Mutating a nanobody against an SGNH/GDSL hydrolase

The target is an SGNH/GDSL hydrolase family protein from Enterobacterales.

Target sequence: MIISLGTNDFVQYGSDEWLKYYSLVFQFIAEIQSENPLATIVWISPPHLKNPEHERYLIHTRHIIKHSAMLLNIHYLDINQPHILGTQWQSVIHNETVRTDDGIHITRKGGVRVIREVVKILNGQD

Starting nanobody, numbered sequentially along the chain: QVQLVESGGGLVQAGGSLRLSCAASGFTIRGSTMAWYRQAPGKEREWVAAINVLGDTTRYADSVKGRFTISRDNAKNTVYLQMNSLKPEDTAVYYCNVFKVTSPYSSEDYWGQGTQVTVSA

In silico complex, binder last:
Amino acid sequence: MIISLGTNDFVQYGSDEWLKYYSLVFQFIAEIQSENPLATIVWISPPHLKNPEHERYLIHTRHIIKHSAMLLNIHYLDINQPHILGTQWQSVIHNETVRTDDGIHITRKGGVRVIREVVKILNGQD
Amino acid sequence: QVQLVESGGGLVQAGGSLRLSCAASGFTIRGSTMAWYRQAPGKEREWVAAINVLGDTTRYADSVKGRFTISRDNAKNTVYLQMNSLKPEDTAVYYCNVFKVTSPYSSEDYWGQGTQVTVSA
């Protein structure tokens, strides 16, 4: 099971909305595990966004998701690595367009890079 | 100085109950996820239970499900593990773990020193 959520989750660090979000991430993983006890679950990190204001909020979002995944023993795939989508927002990596001009979405070729990493995780489960 | 102190361990007969407490000082547990782990002699540390930041969702290892209950009391700055129907295989040192996001860019992972639980046949 693959989760690709959080990219639009802009919550202020330390707010009541932040606490609610943090609680819901845990609850969401717990419900999936309860309904699918034998499933391998991979949560794909929110990608870097072009808008720096939105990107600043996603730092918290990624921390919450990563820790909740670790605590509940599911896989967290950080896709913001050099060999996947890069450590900063950039549209082109090694002559491939991996992000769209809207500064939010990933292209088909960007998606192939992500899925290749997911397959490595699933094969490590063999 | 941040500190987690576990208490409530001891010697108990199989079928008995214990309640573990983990008192935090130097920080508030509000805004943290919390977990219990245990380690038996010669074994790796294993996850036992976790509770989310609001306390409304809990998860348990299969070996303790239905017997153990994790809870939190933010007013007392304490997390609990109620252990019922104890078995000899529950014998271990029990550790409290607290994870807290401390800034927009950082987080802290705190551990207690542990409390011994011994379950006799």

Every structure and binding verdict here is a prediction drawn from a modelled interface, not a measurement.

Q: What verdict would you give the binder mutations Leu54→Met, Thr57→Ile and Ser106→Ile?

A: Very unfavourable; predicted binding drops sharply. In the starting binder, CDR2 residue Leu54 rests on target Ser23 and Thr57 on target Phe26 and Gln27, while Ser106 in CDR3 grazes target His63. The variant cannot be placed reliably, and this design alone cannot show which mutation is responsible.

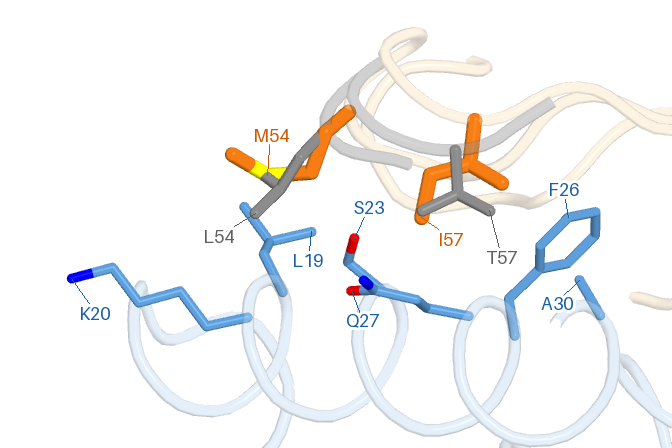
Thr57→Ile and Leu54→Met, with old side chains gray and new ones orange, beside target residues in blue, including Ser23, Phe26 and Gln27. These views use one predicted model apiece and draw its polar contacts as dashes; only those that persist from model to model count as bonds in the text.

Q: Were the binder to carry Asn52→Ser, how would it fare against the starting design?

A: Likely better, and the mutation is kept. In CDR2, Asn52 hydrogen-bonds to target Ser23 and lies against Phe26. Serine retains only the Phe26 contact, while binder Thr33 gains packing with target Leu71. A shorter side chain may let the binder settle closer.

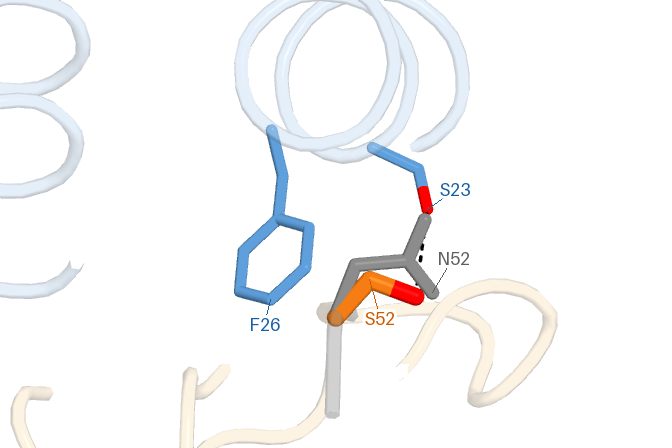
Asn52→Ser beside target Ser23 and Phe26.

Q: Leu54→Phe would impair recognition of the target. True?

A: True; predicted recognition is far poorer than for the best design so far. Binder Leu54 sits against target Lys20 and Ser23, with a backbone hydrogen bond to the latter. Phenylalanine yields no trustworthy complex, perhaps because its rigid ring cannot fit against this helix.

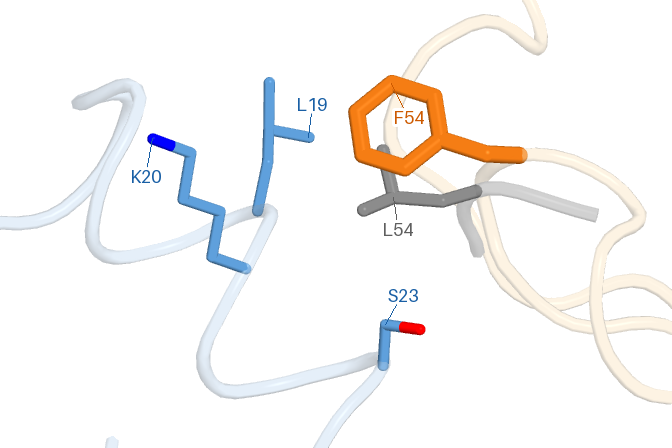
Leu54→Phe near target Leu19, Lys20 and Ser23.

Q: I need a binder at least as good as the best design so far. Does Thr57→Ser clear that bar?

A: Yes, it is predicted to surpass it, and Ser57 is carried forward. Both side chains contact target Phe26 and Gln27, so the contacts do not explain the gain. Shedding threonine's methyl group may relieve crowding.

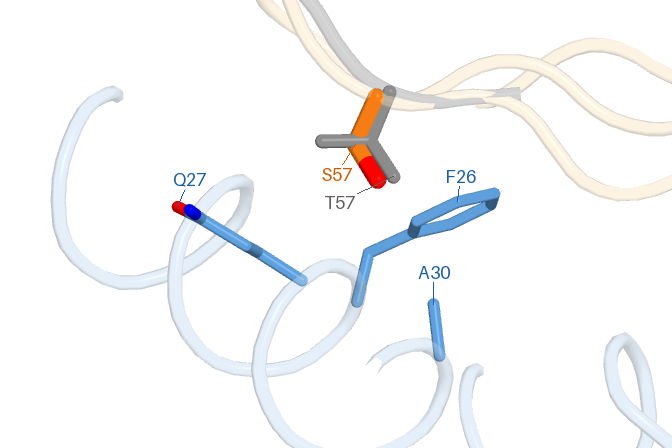
Thr57→Ser facing target Phe26, Gln27 and Ala30.

Q: What is the verdict on Ser32→Ala?

A: Neutral; predicted binding is flat, and Ser32 stays. Neither residue makes steady contact with the target from this CDR1 position, which probably makes the hydroxyl dispensable.

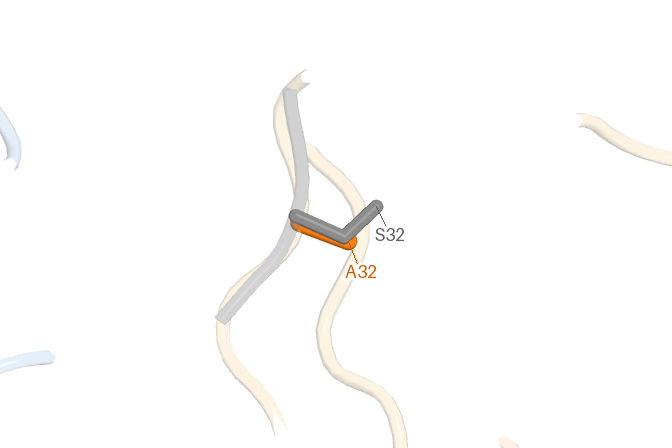
Ser32→Ala, with no target residue close enough to draw.

Q: How would the binder fare with Ser57→Ile?

A: Likely far worse than the best design so far. Binder Ser57 fits against target Phe26 and Gln27, whereas isoleucine leaves no dependable binding mode. Serine beats threonine here and isoleucine trails both, suggesting tight space. Ile57 may also have been enough to sink the first design.

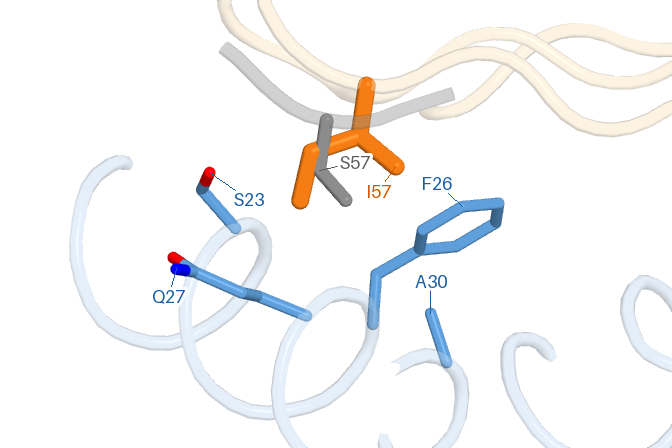
Ser57→Ile near target Ser23, Phe26, Gln27 and Ala30.

Q: Ser107→Thr would impair recognition. True?

A: Not true; predicted recognition stays steady, and the mutation is not adopted. This CDR3 residue trades a hydrogen bond to target His63 for packing against it, while binder Val101 loses touch with target Tyr22. These shifts appear to matter little overall.

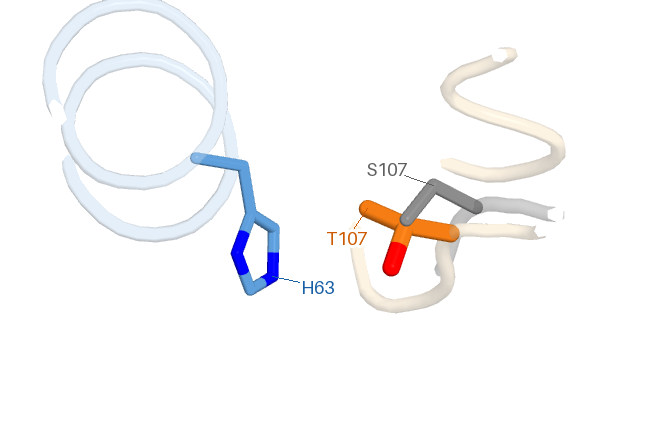
Ser107→Thr beside target His63.

Q: Does a design with Thr33→Ala, Ile51→Leu and Leu54→Gln at least match the best design so far?

A: No, it is predicted to fall far short. Binder Thr33 in CDR1 contacts target Tyr22 and Leu71, Ile51 brushes target Phe26, and Leu54 covers target Leu19, Lys20 and Ser23. The variant has no convincing placement. Shrinking position 33 and making 54 polar could both remove nonpolar packing, but their effects are not separated.

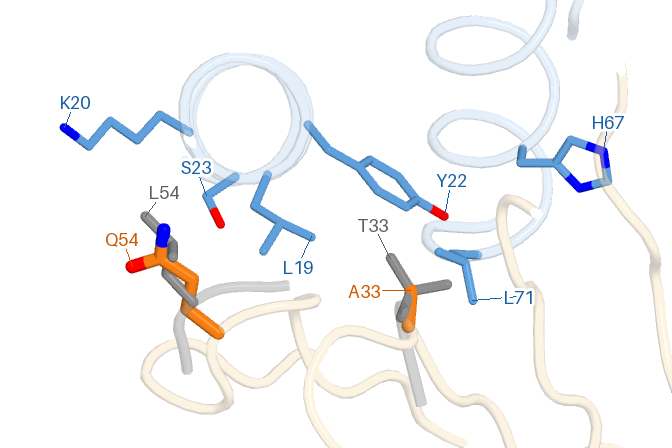
Leu54→Gln and Thr33→Ala with target Leu19, Tyr22, Ser23 and Leu71.

Q: What verdict would you give Ser52→Asn, Leu54→Arg and Ser57→Thr?

A: Very unfavourable; predicted binding falls steeply. Binder Ser52, Leu54 and Ser57 line the target helix from Leu19 to Gln27, and no reliable complex survives their replacement. Two mutations merely restore starting residues, which did support an interface, so suspicion falls on Arg54. Its positive charge may suit neither target Leu19 nor Lys20.

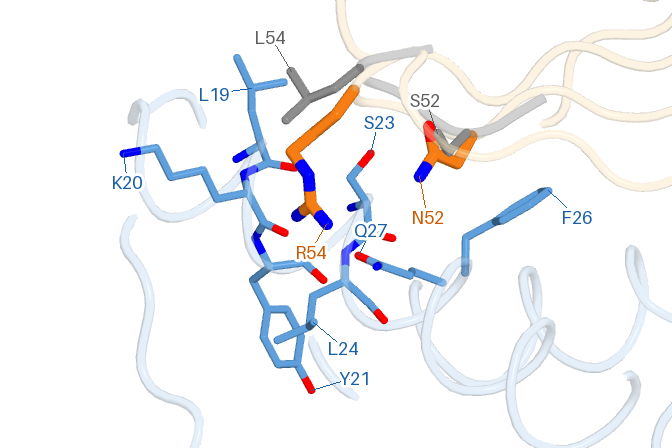
Leu54→Arg and Ser52→Asn, overlaid on the earlier design's pose, near target Leu19, Lys20, Ser23 and Phe26.

Q: Were the binder to carry Val101→Ile, how would it fare?

A: Likely better than the best design so far, which it replaces. This CDR3 residue keeps its backbone hydrogen bond to target Tyr13 and its packing with Tyr13, Trp18 and Tyr22, and now also reaches target His63 and Ile64. The extra carbon seems to fill a largely hydrophobic gap.

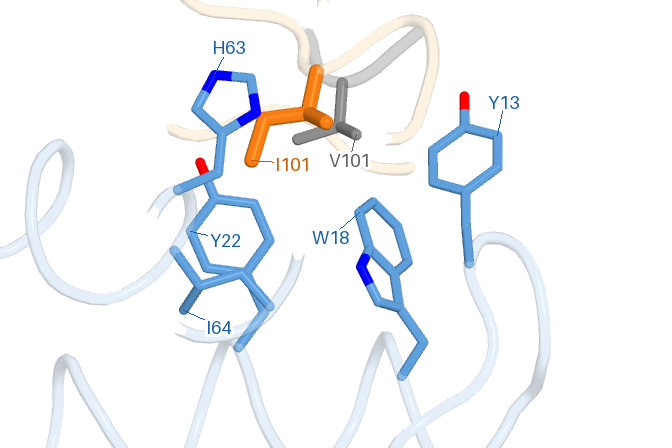
Val101→Ile among target Tyr13, Trp18, Tyr22, His63 and Ile64.

Q: Arg59→Ser would impair recognition. True?

A: Not true; predicted recognition holds level, though Arg59 stays. This CDR2 arginine spans target Phe26, Ala30, Gln33 and Leu72 and hydrogen-bonds to Gln33, while serine touches only Phe26. A hydrogen bond to target Ser23 also shifts from binder Ser52 to a backbone bond with Leu54. Arginine's wider reach apparently adds little.

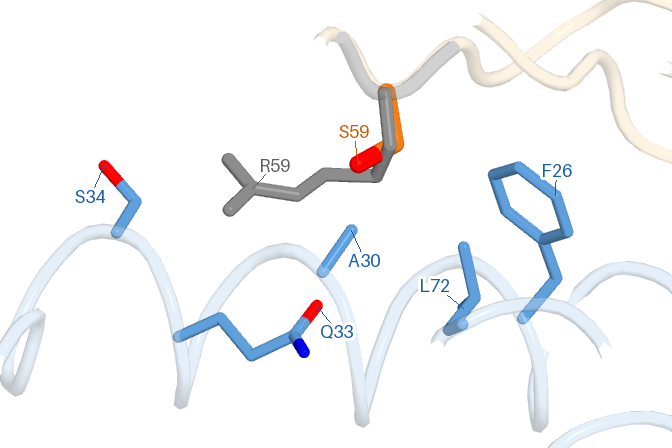
Arg59→Ser near target Phe26, Ala30, Gln33 and Leu72.

Q: With the best design so far as the bar, do Gly31→Asp, Ser52→Glu and Ile101→Leu together clear it?

A: No, predicted binding falls far below it. Binder Gly31 skims target Trp18, Leu19 and Tyr22, Ser52 hydrogen-bonds to target Ser23, and Ile101 nestles among the target's aromatic rings. The variant finds no credible fit. Two new charges near nonpolar surface, or leucine's different branching, could be responsible.

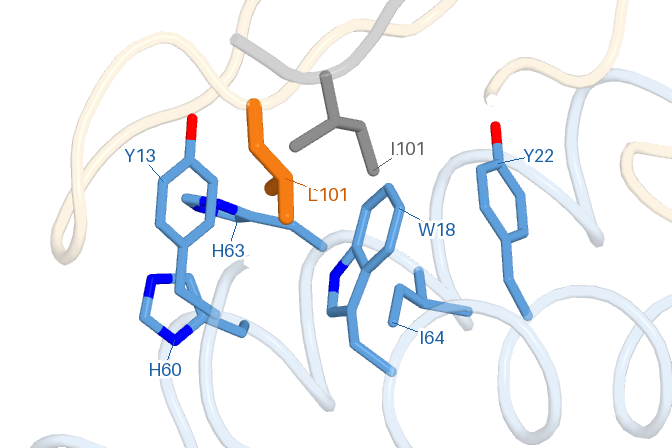
Ile101→Leu among target Tyr13, Trp18, Tyr22 and Ile64.

Q: What is the verdict on Met34→Leu, Phe99→Tyr and Thr102→Gly?

A: Favourable; predicted binding goes up, and all three are kept. In CDR3, Tyr99 preserves phenylalanine's packing with target His67 and adds a hydrogen bond to target His63. Gly102 loses threonine's backbone bond to target Tyr13, and binder position 34 has no steady contact either way.

Elsewhere, target Ser23 swaps hydrogen bonds with binder Ser52 and Asp56 for backbone bonds with Val53 and Leu54, and binder Ile101 stops packing against target Tyr13. The new hydroxyl is a plausible contributor, but no mutation can be credited alone.

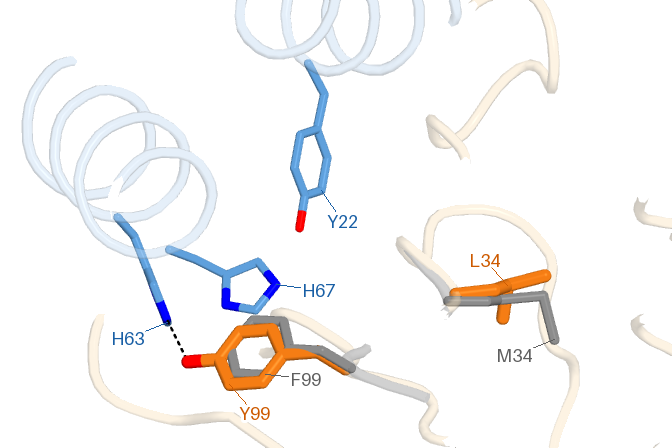
Phe99→Tyr and Met34→Leu with target Tyr22, His63 and His67.

Q: How would the binder fare with Ser103→Asn?

A: Likely on par with the best design so far, so Ser103 remains. This CDR3 serine hardly reaches target Tyr13 and His60. Asparagine leans on the first and hydrogen-bonds to the second, and binder Tyr105 gains contact with target His63. The cost of stripping water from the amide may cancel these gains.

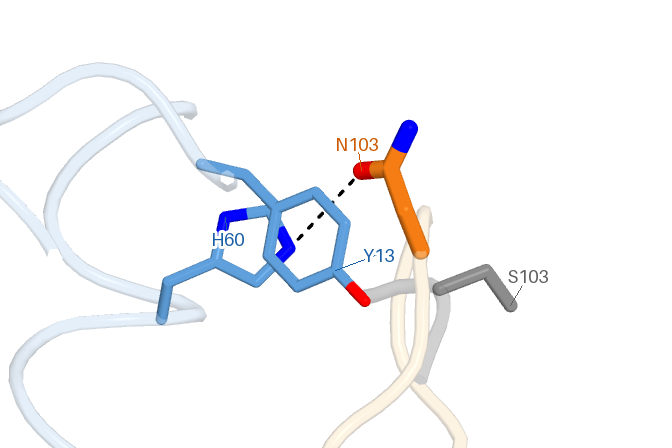
Ser103→Asn beside target Tyr13 and His60.

Q: Ile101→Lys, Pro104→Phe and Ser106→Arg would impair recognition. True?

A: True; predicted recognition is severely impaired. Binder Ile101 lies against target Trp18, Tyr22, His63 and Ile64, whereas Pro104 and Ser106 make only glancing contact around target His63. No dependable complex emerges. Burying lysine's charge is a plausible cause, though losing proline or adding bulk could also distort CDR3.

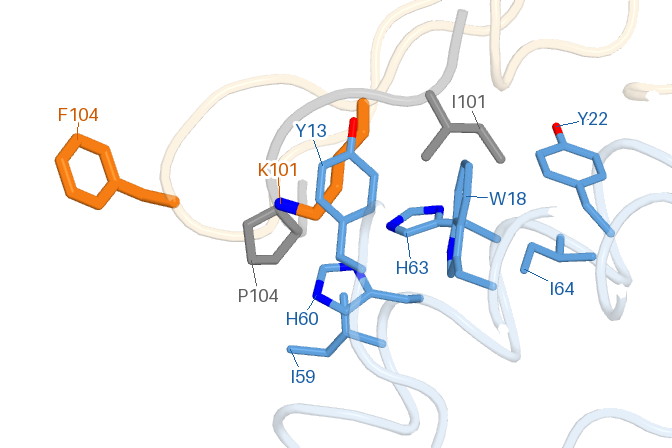
Ile101→Lys and Pro104→Phe near target Trp18, Tyr22, Ile59 and His63.

Q: I need to match the best design so far. Will Ser52→Leu, Ile101→Leu and Ser107→Leu do?

A: No, they are predicted to fall far short. Binder Ser52 sits against target Ser23 and Phe26, Ile101 bridges target Trp18 and Ile64, and Ser107 grazes target His63. The variant cannot be positioned with confidence. Leucine may overcrowd position 52, but the other mutations could share the blame.

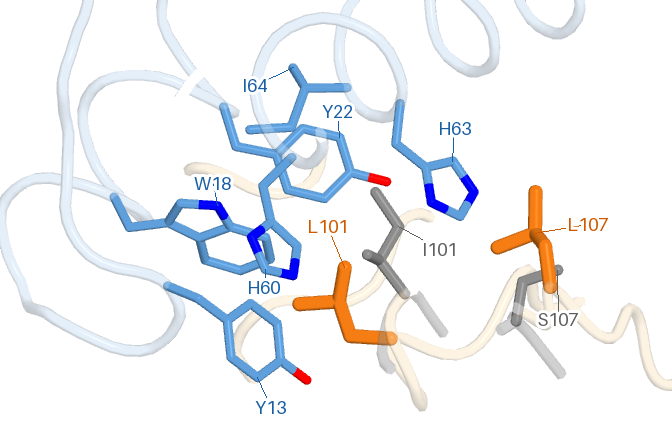
Ile101→Leu and Ser107→Leu, overlaid on the earlier design's pose, near target Trp18, Tyr22, His63 and Ile64.

Q: What verdict would you give Arg59→Asp, Gly102→Glu and Tyr105→Gly?

A: Unfavourable; predicted binding goes down. Binder Asp59 keeps target Phe26 and Leu72 but loses Ala30 and Gln33, and position 102 remains peripheral. Gly105 exchanges tyrosine's packing against target Ile59 for a backbone hydrogen bond to target His63. Binder Thr33 also loses target Leu71, and target Ser23 returns to bonding with binder Ser52 and Asp56. Since serine is tolerated at 59, the new charges or the missing ring seem likelier causes than losing arginine.

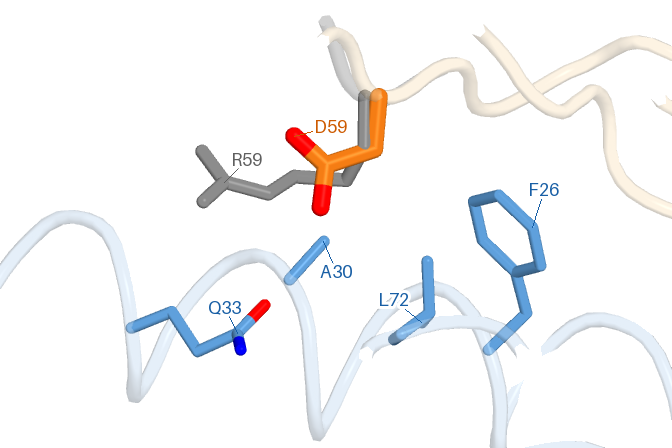
Arg59→Asp near target Phe26, Ala30, Gln33 and Leu72.

Q: Which design is best overall?

A: The one carrying Met34→Leu, Asn52→Ser, Thr57→Ser, Phe99→Tyr, Val101→Ile and Thr102→Gly. It is predicted to bind far better than the start, with a confidently modelled interface.

Final sequence: QVQLVESGGGLVQAGGSLRLSCAASGFTIRGSTLAWYRQAPGKEREWVAAISVLGDSTRYADSVKGRFTISRDNAKNTVYLQMNSLKPEDTAVYYCNVYKIGSPYSSEDYWGQGTQVTVSA

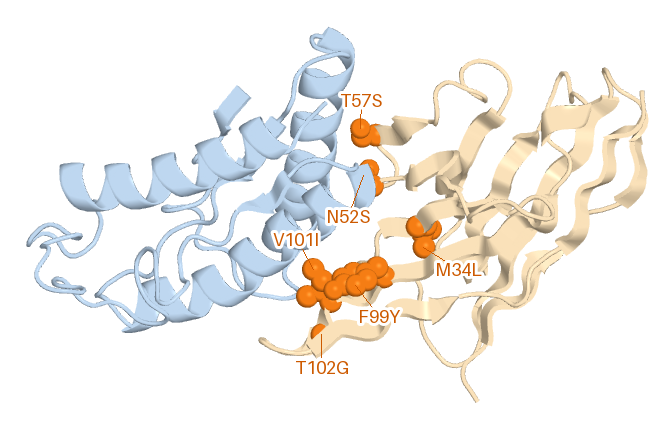
The final complex, with the target pale blue, the binder pale orange and the mutated side chains as orange spheres.

Q: What does this target want from a binder?

A: Along the target helix bearing Ser23 and Phe26, the predictions favour small serines at binder positions 52 and 57, with Ala50, Val53 and Leu54 supplying nonpolar contact. Nearby, binder Thr33 meets target Tyr22, His67 and Leu71. In CDR3, they favour isoleucine at 101, between target Trp18, Tyr22 and Ile64. The best design also sets aromatic Tyr99 against target His63 and His67, and Tyr105 against target Ile59. Binder positions 32, 59, 103 and 107 each tolerate a substitution without predicted gain.

The predictions argue against phenylalanine or arginine at binder position 54 and isoleucine at 57. Glutamate or leucine at 52, lysine or leucine at 101, and glycine at 105 also look risky, although each appears only alongside other mutations.